# Antibody mutations against an Alicyclobacillus helix-turn-helix protein

The target is a helix-turn-helix protein from Alicyclobacillus: MNSVVERIEKLRASRGVMKRQISLVCGKDASWYSKILSGERRLNIDDLEKISEYFGVHPCYFFSSIVDE

The starting antibody Fv, numbered sequentially along its heavy (H:) and light (L:) chains, is: VH: QVQLQESGPGLVAPSQSLSITCTVSGFPLRYFTMNWVRQPPGKGLEWLGMIPAWRKIYYNSALKSRLSISKDNSKSQVFLKMNSLHTDDTARYYCARVIVALLDYWGQGTTVTVSS VL: DIVLTQSPASLSASVGETVTITCRASGNVNDDLAWYQQKQGKSPQLLVYYVSRRADGVPSRFSGSGSGTQYSLKINSLQPDDFGSYYCQHSDGRYVTFGGGTKLEIK

Backbone model:
Amino acid sequence: MNSVVERIEKLRASRGVMKRQISLVCGKDASWYSKILSGERRLNIDDLEKISEYFGVHPCYFFSSIVDE
Amino acid sequence: QVQLQESGPGLVAPSQSLSITCTVSGFPLRYFTMNWVRQPPGKGLEWLGMIPAWRKIYYNSALKSRLSISKDNSKSQVFLKMNSLHTDDTARYYCARVIVALLDYWGQGTTVTVSS
Amino acid sequence: DIVLTQSPASLSASVGETVTITCRASGNVNDDLAWYQQKQGKSPQLLVYYVSRRADGVPSRFSGSGSGTQYSLKINSLQPDDFGSYYCQHSDGRYVTFGGGTKLEIK
């Protein structure tokens, strides 16, 4: 799991958002985010943008550990 | 610590514009999405709009033609402008930070009274 | 557009009672449903998020529940400090909507 995906997962879990909600936000089927976590699929830039918009953070947030909140 | 503080004009005449500044500290504004919410006296909360860290600003559709939100990341300030004021625009105006669809920190708000 | 309908609009109760406030959504909100408390003269504060998760420092006598389009906030053993207004809220990450609010008065 790359560090960007790890930071997305940390924020998702800390707020109790369901994994399928991340998939829905990206316009994917319910299992898609689980496949991102397992490494079966790669996270692309368009998906990162949609996730970032939903989370209310700049995409750069996931490339560094500058803020835990 | 995270702090948000609104500063506005207090009293404004009908048909004129209001401008409110939200000054933030304790987090880097450039990475976060900010919201504006208002509350008329004795009434509920009404969302006005949000300015995300990047890309498109979203507005309450009923007010969109009169609203403008902007920011200055270097000054850690977010701005709300509303044109063509009515007395119904009298309210306490808040800025708030968003994280994962939640407004986790709110300013104290500033009261704007629209009156002749 | 999602519309949130809260009930009741106002409520009086005694210290020690249990009260329940409801929030009905006009469509599926995918459990992106939060509750805010606003004490008189103060800014709103996040109370409960993602249906049932309490914000830091919120006593366990506050509990949220629901799914689909029907959600509730329950306050057990009502305390004087619980006086104020309560709002449910939904967001899809782009747009935000609030319920109409419930004013809780303690006898």

None of these antibodies has been made or assayed, so all structures and binding effects are predictions.

## H:A101Y

In CDR-H3, H:A101 only grazes target Y54. Changing it to tyrosine is predicted to be harmless but no help, and the starting design remains the reference for comparison. The new ring packs against Y54, but L:D32 loses its hydrogen bonds to target Q21 and Y54, and H:Y58 loses its bond to target E53. These losses may cancel the packing gained.

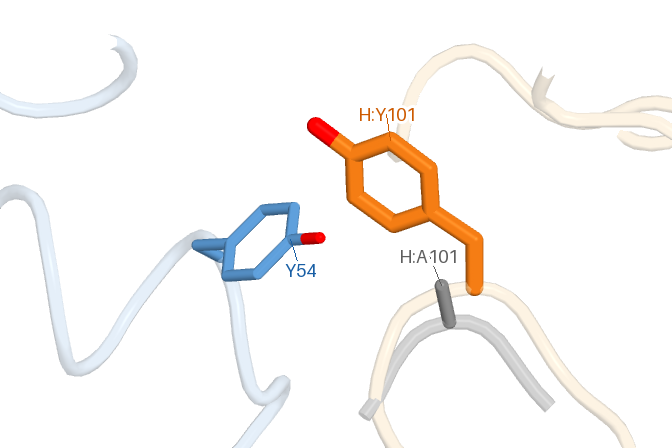
H:A101Y beside target Y54, with the old side chain in gray, the new one in orange and the target in blue. The close-ups each come from a single predicted structure, whose polar contacts are dashed; the description keeps to bonds found in a majority of the models.

## H:Y58G

This mutation removes the side chain of H:Y58, a CDR-H2 residue hydrogen-bonded to target E53. The predicted effect is neutral, and the reference is unchanged. Glycine makes no lasting contact with the target, so the tyrosine's bond probably contributes little.

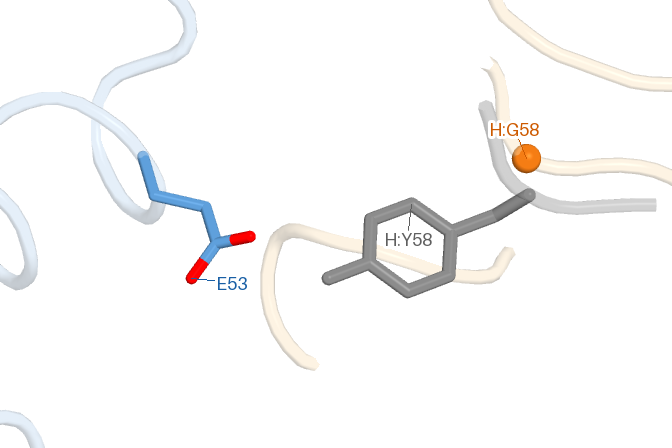
H:Y58G and target E53.

## H:P52Q

Glutamine replaces H:P52, which sits in CDR-H2 without a stable target contact. The mutation is predicted to improve binding and becomes part of the reference. H:Q52 hydrogen-bonds to target E53, offering an amide donor that proline lacks. H:A101 also gains packing and a backbone hydrogen bond with target Y54, so some of the benefit may come from a better seating of CDR-H3.

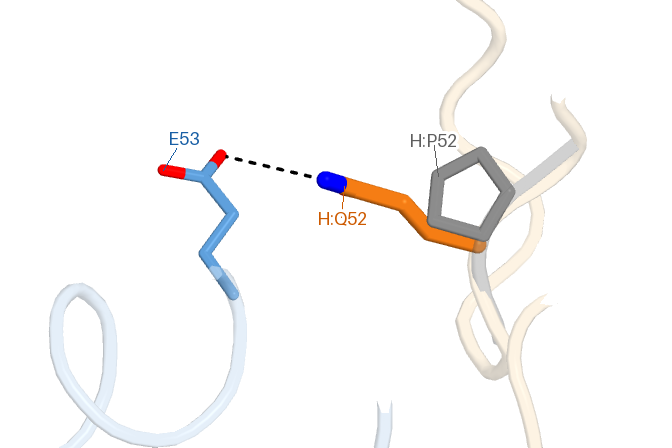
H:P52Q and target E53.

## L:N30P

L:N30 in CDR-L1 rests against target L24. With proline here, the design is inferior by the score and is set aside. L:P30 leaves L24 and merely brushes target Q21, while L:Y50 shifts from target M18 and Q21 toward G16 and V17. Proline restricts the backbone and has no amide hydrogen, which may disturb how the light chain meets this patch.

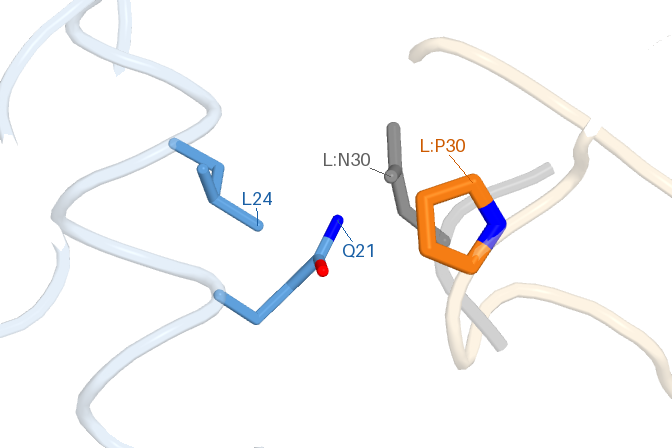
L:N30P with target Q21 and L24.

## H:L102E

H:L102 in CDR-H3 has no consistent contact with the target, and this design makes it a glutamate. The predicted effect is positive, so the mutation is carried forward. H:E102 forms a salt bridge with target R15, and a close approach between R15 and the similarly charged H:R97 disappears. Replacing repulsion with attraction plausibly outweighs the loss of H:A101's backbone bond to target Y54.

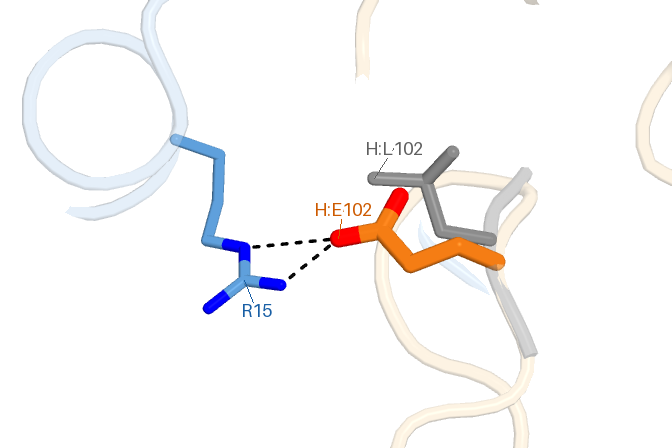
H:L102E and target R15.

## H:V98R

Also in CDR-H3, H:V98 makes only glancing contact with target F55 and G56. Arginine at this position is predicted to be helpful and joins the reference. H:R98 hydrogen-bonds to the backbone of target E53 and Y54, near the end of a helix. Carbonyls at a helix end often lack partners, which likely suits a long, positively charged donor. Nearby, H:I99 gains packing against target R15, and H:V100 against target V17.

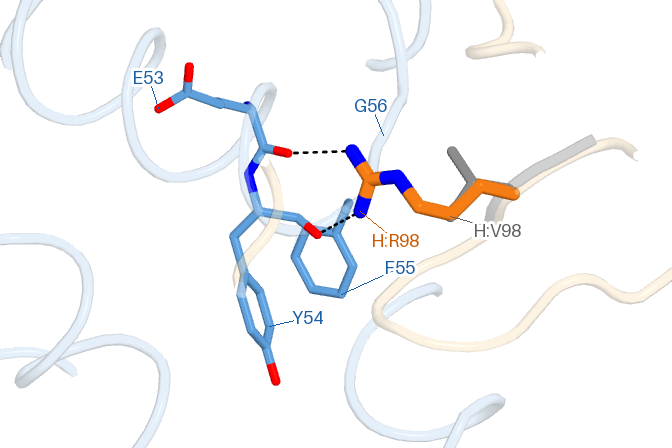
H:V98R with target E53, Y54, F55 and G56.

## H:A53G

The CDR-H2 residue H:A53 lies against target H58. Trimming it to glycine is predicted to be harmless, though without benefit, and alanine stays. H:G53 keeps only a faint contact with H58, suggesting that the methyl group adds little.

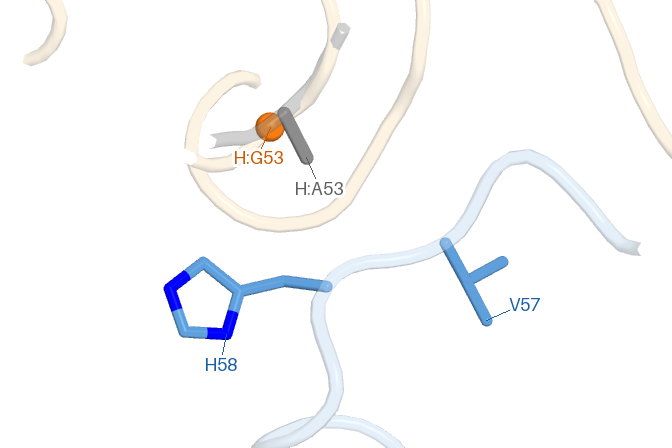
H:A53G with target V57 and H58.

## H:V100F

H:V100 in CDR-H3 nestles among target R15, V17, Y54 and F55, and shares a backbone hydrogen bond with F55. Enlarging it to phenylalanine is predicted to impair binding, so valine is retained. The ring keeps all those contacts and also reaches target L11, but neighboring H:I99 loses its packing against R15. The pocket may already be well filled by valine, so that extra bulk crowds the loop.

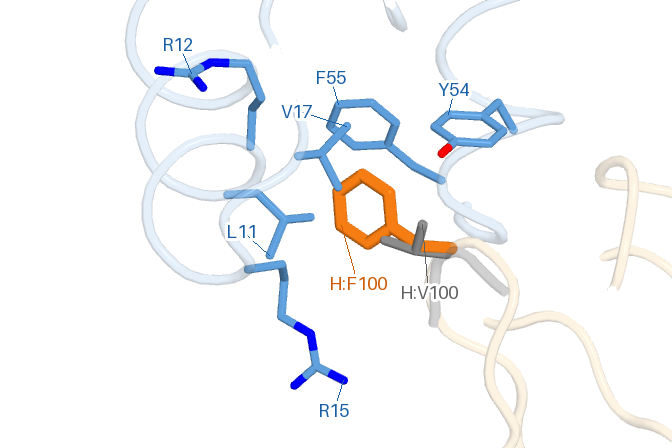
H:V100F among target L11, R12, R15, V17, Y54 and F55.

## H:Y31Q

In CDR-H1, H:Y31 packs against target H58 and forms a backbone hydrogen bond with it. A glutamine here is neither superior nor inferior by the score, and the reference stands. H:Q31 packs against target C60 instead but preserves the backbone bond. That bond needs no particular side chain, which may explain the tolerance.

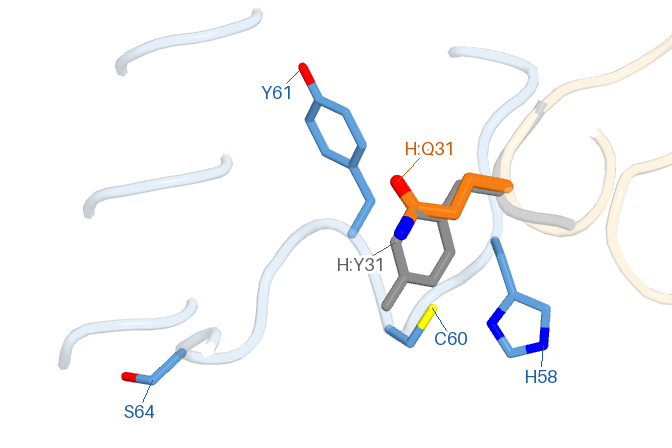
H:Y31Q with target H58, C60, Y61 and S64.

## L:R94Q

L:R94 in CDR-L3 lies against target E53 and forms a salt bridge with it. The predicted effect of substituting glutamine is negative, and arginine stays. L:Q94 still packs against E53 and hydrogen-bonds to it, so the missing positive charge is the likeliest cause.

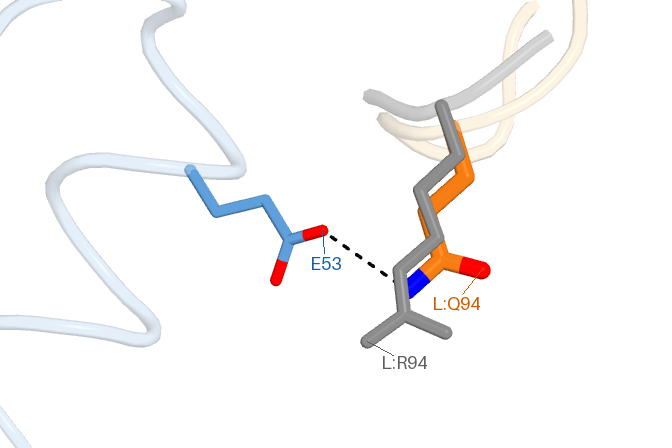
L:R94Q and target E53.

## H:F32M

Methionine takes the place of H:F32, a CDR-H1 residue that contacts target V57 and Y61. The predicted effect is negligible, and the mutation is not adopted. H:M32 holds on to V57 but not Y61. A flexible hydrophobic side chain apparently serves about as well as the ring.

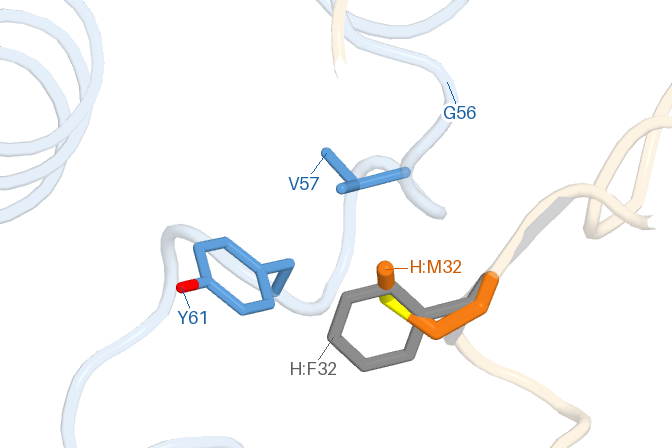
H:F32M with target G56, V57 and Y61.

## H:Y58W

Here H:Y58, still hydrogen-bonded to target E53, becomes tryptophan. This is predicted to be harmful and is discarded. H:W58 hardly reaches E53. Since glycine gave up the same bond at no apparent cost, albeit in an earlier reference, the larger ring's fit is the more likely problem, though the contacts do not show how.

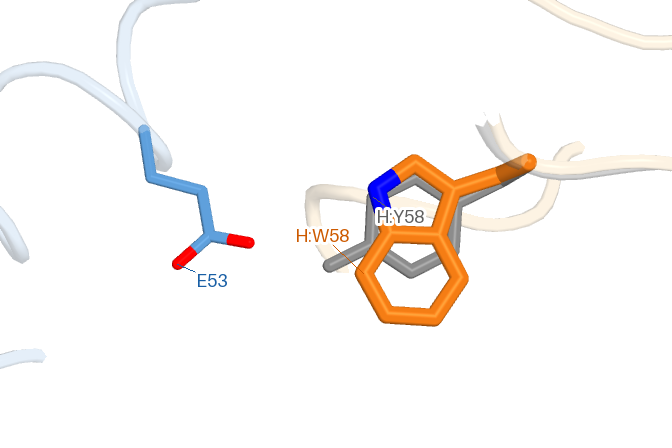
H:Y58W and target E53.

## H:Q52D + L:D32I

This design introduces aspartate at H:Q52, which hydrogen-bonds to target E53, and isoleucine at L:D32 in CDR-L1, which hydrogen-bonds to target Q21 and Y54 and packs against Y54. The pair is predicted to impair binding severely and is rejected. No reliable bound arrangement emerges, so there are no new contacts to interpret. Aspartate could repel E53, and isoleucine has no side-chain hydrogen-bonding group, but neither mutation is tried alone and their shares of the loss are unknown.

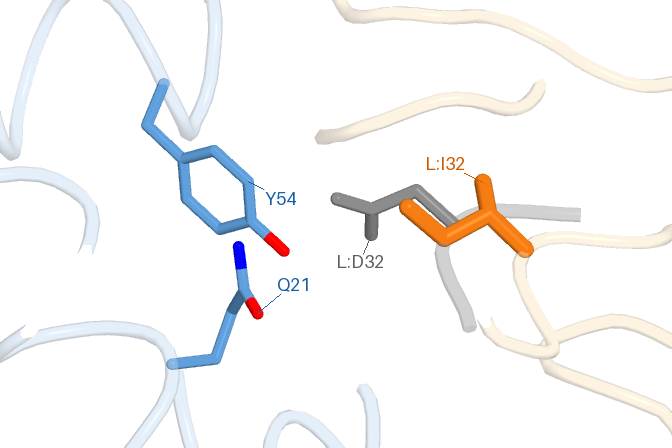
L:D32I with target Q21 and Y54.

## H:R98L

Leucine replaces H:R98, the hydrogen-bond donor to the backbone of target E53 and Y54. The design is inferior by the score, and the reference keeps its arginine. H:L98 just skims target G56, and new packing between H:P28 and target I66 does not make up the difference. Both leucine and the original valine fall short of arginine, which suggests that this position rewards polar reach over hydrophobic bulk.

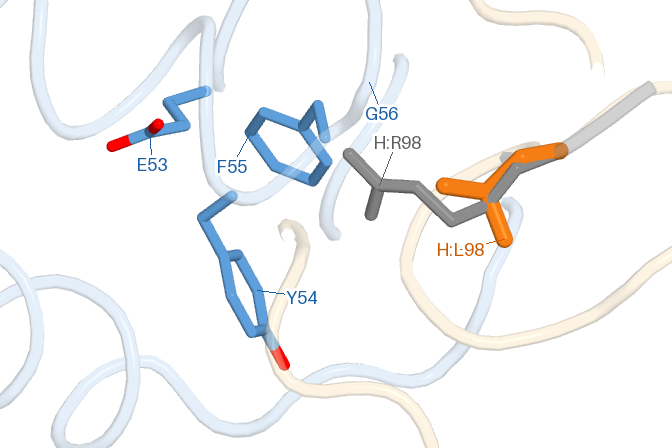
H:R98L with target E53, Y54, F55 and G56.

## L:G93H

L:G93 in CDR-L3 is in only slight contact with target E53. Adding a histidine side chain is predicted to be harmful, so glycine remains. L:H93 packs against E53, but H:R98 loses its bonds to the backbone of target E53 and Y54, and H:Y58 loses its bond to E53. The ring seems to gain its contact by disrupting a more valuable polar network.

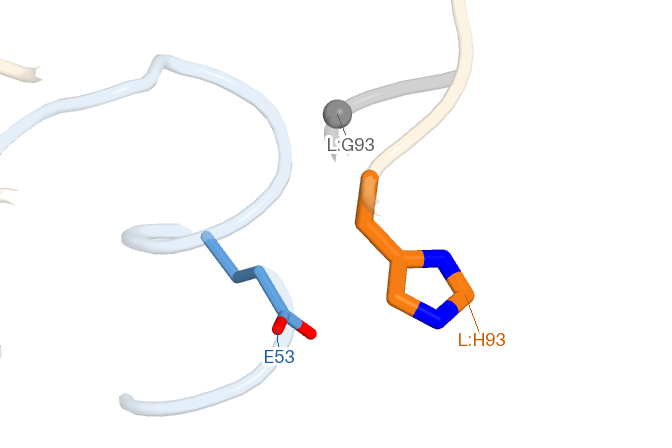
L:G93H and target E53.

## L:Y50S

In CDR-L2, L:Y50 covers target G16, V17 and M18 and hydrogen-bonds to the M18 backbone. Shrinking it to serine has a neutral predicted effect, leaving the reference as it is. L:S50 still touches G16 and now bonds to the backbone of target R15, while L:R53 gains a bond to the backbone of target A13. These new bonds may compensate for the missing ring.

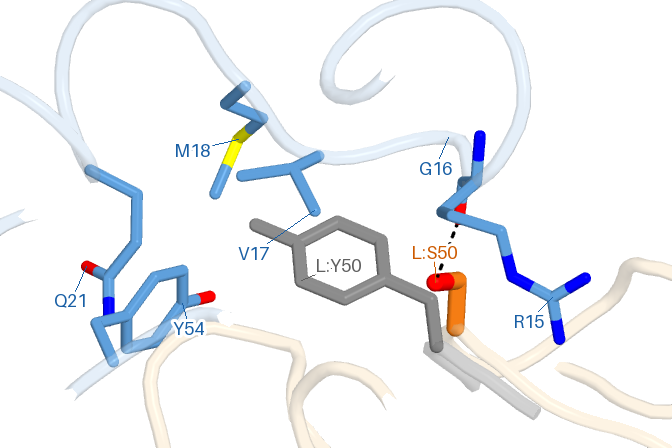
L:Y50S with target R15, G16, V17, M18, Q21 and Y54.

## H:R30S + H:W54T

Serine replaces H:R30 in CDR-H1, which only skirts target H58, and threonine replaces H:W54 in CDR-H2, which spreads over target S52, E53, V57, H58 and P59. Together they give a design that is superior by the score and becomes the reference.

H:S30 remains marginal, and H:T54 packs against H58 alone. Elsewhere, H:Y31 gains contact with target Y61, and H:Y58 loses its bond to target E53. The contacts do not readily explain the gain. Smaller side chains may let the loops settle more comfortably, but neither mutation can be credited separately.

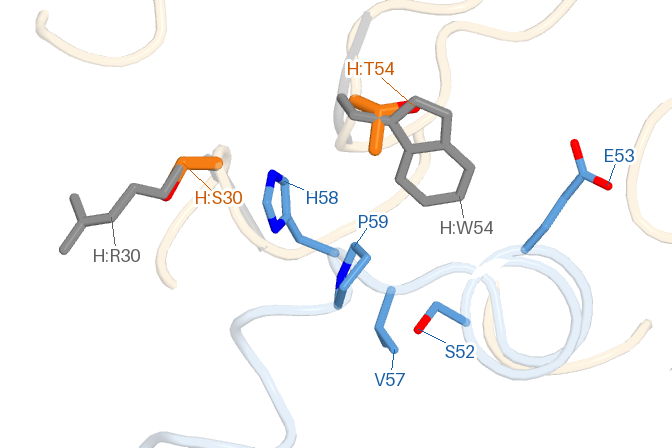
H:W54T and H:R30S with target S52, E53, V57, H58 and P59.

## H:E102Q

This mutation turns H:E102, the salt-bridge partner of target R15, into an uncharged residue of similar shape. The predicted effect is negative, and glutamate is kept. H:Q102 scarcely contacts R15, and the return of H:Y58's bond to target E53 does not compensate. With both leucine and glutamine faring worse than glutamate, the negative charge appears to be what matters.

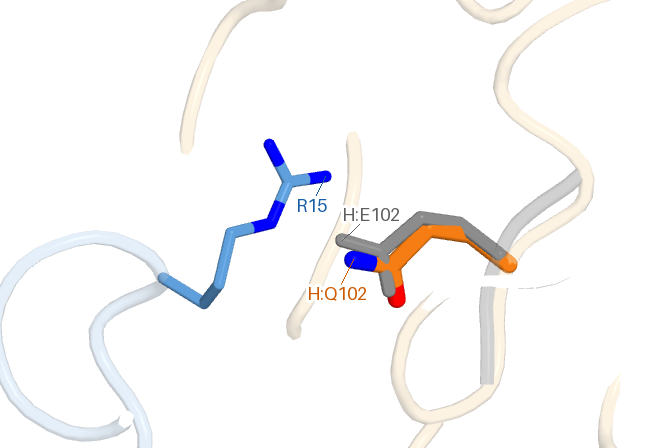
H:E102Q and target R15.

## What the predictions favor

The best design carries H:R30S + H:P52Q + H:W54T + H:V98R + H:L102E. It is far superior to the starting antibody by the score, and its interface is predicted with confidence.

Its sequence is: VH: QVQLQESGPGLVAPSQSLSITCTVSGFPLSYFTMNWVRQPPGKGLEWLGMIQATRKIYYNSALKSRLSISKDNSKSQVFLKMNSLHTDDTARYYCARRIVAELDYWGQGTTVTVSS VL: DIVLTQSPASLSASVGETVTITCRASGNVNDDLAWYQQKQGKSPQLLVYYVSRRADGVPSRFSGSGSGTQYSLKINSLQPDDFGSYYCQHSDGRYVTFGGGTKLEIK

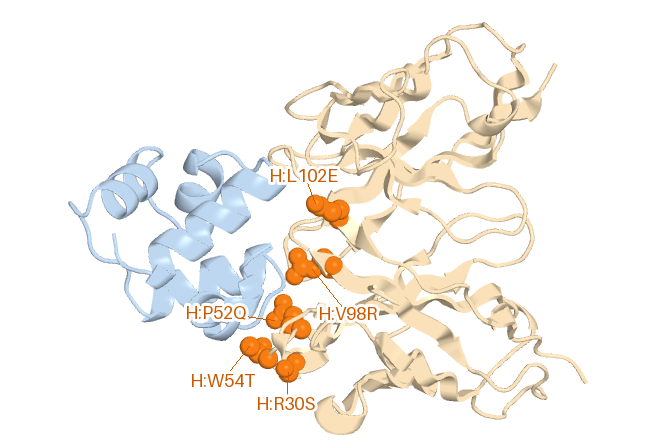
The final complex, with the target in pale blue, the antibody in pale orange and the mutated side chains as orange spheres.

The predictions favor matching the target's charges, with an acid at H:102 for target R15 and arginine at L:94 for target E53. Glutamine is a poorer substitute at both. They also favor hydrogen-bond donors around the target's E53–Y54 helix end: glutamine at H:52 for E53, and arginine at H:98 for the backbone.

Between target R15, V17, Y54 and F55, a compact hydrophobic residue at H:100 is preferred. Backbone hydrogen bonds from H:V100, H:T33 and H:Y31 to target F55, G56 and H58, respectively, persist from start to finish and appear to align the heavy chain. The polar contacts of L:D32 with target Q21 and Y54 look worth preserving, although their value is not isolated.

H:31, H:32, H:53, H:101 and L:50 each accept the alternative tried, and the smaller pair of H:S30 and H:T54 is favored near target H58. The models argue against larger rings at H:100 and H:58, histidine at L:93, proline at L:30, and above all the combination H:Q52D + L:D32I. On this target, added packing is not expected to pay when it displaces existing hydrogen bonds.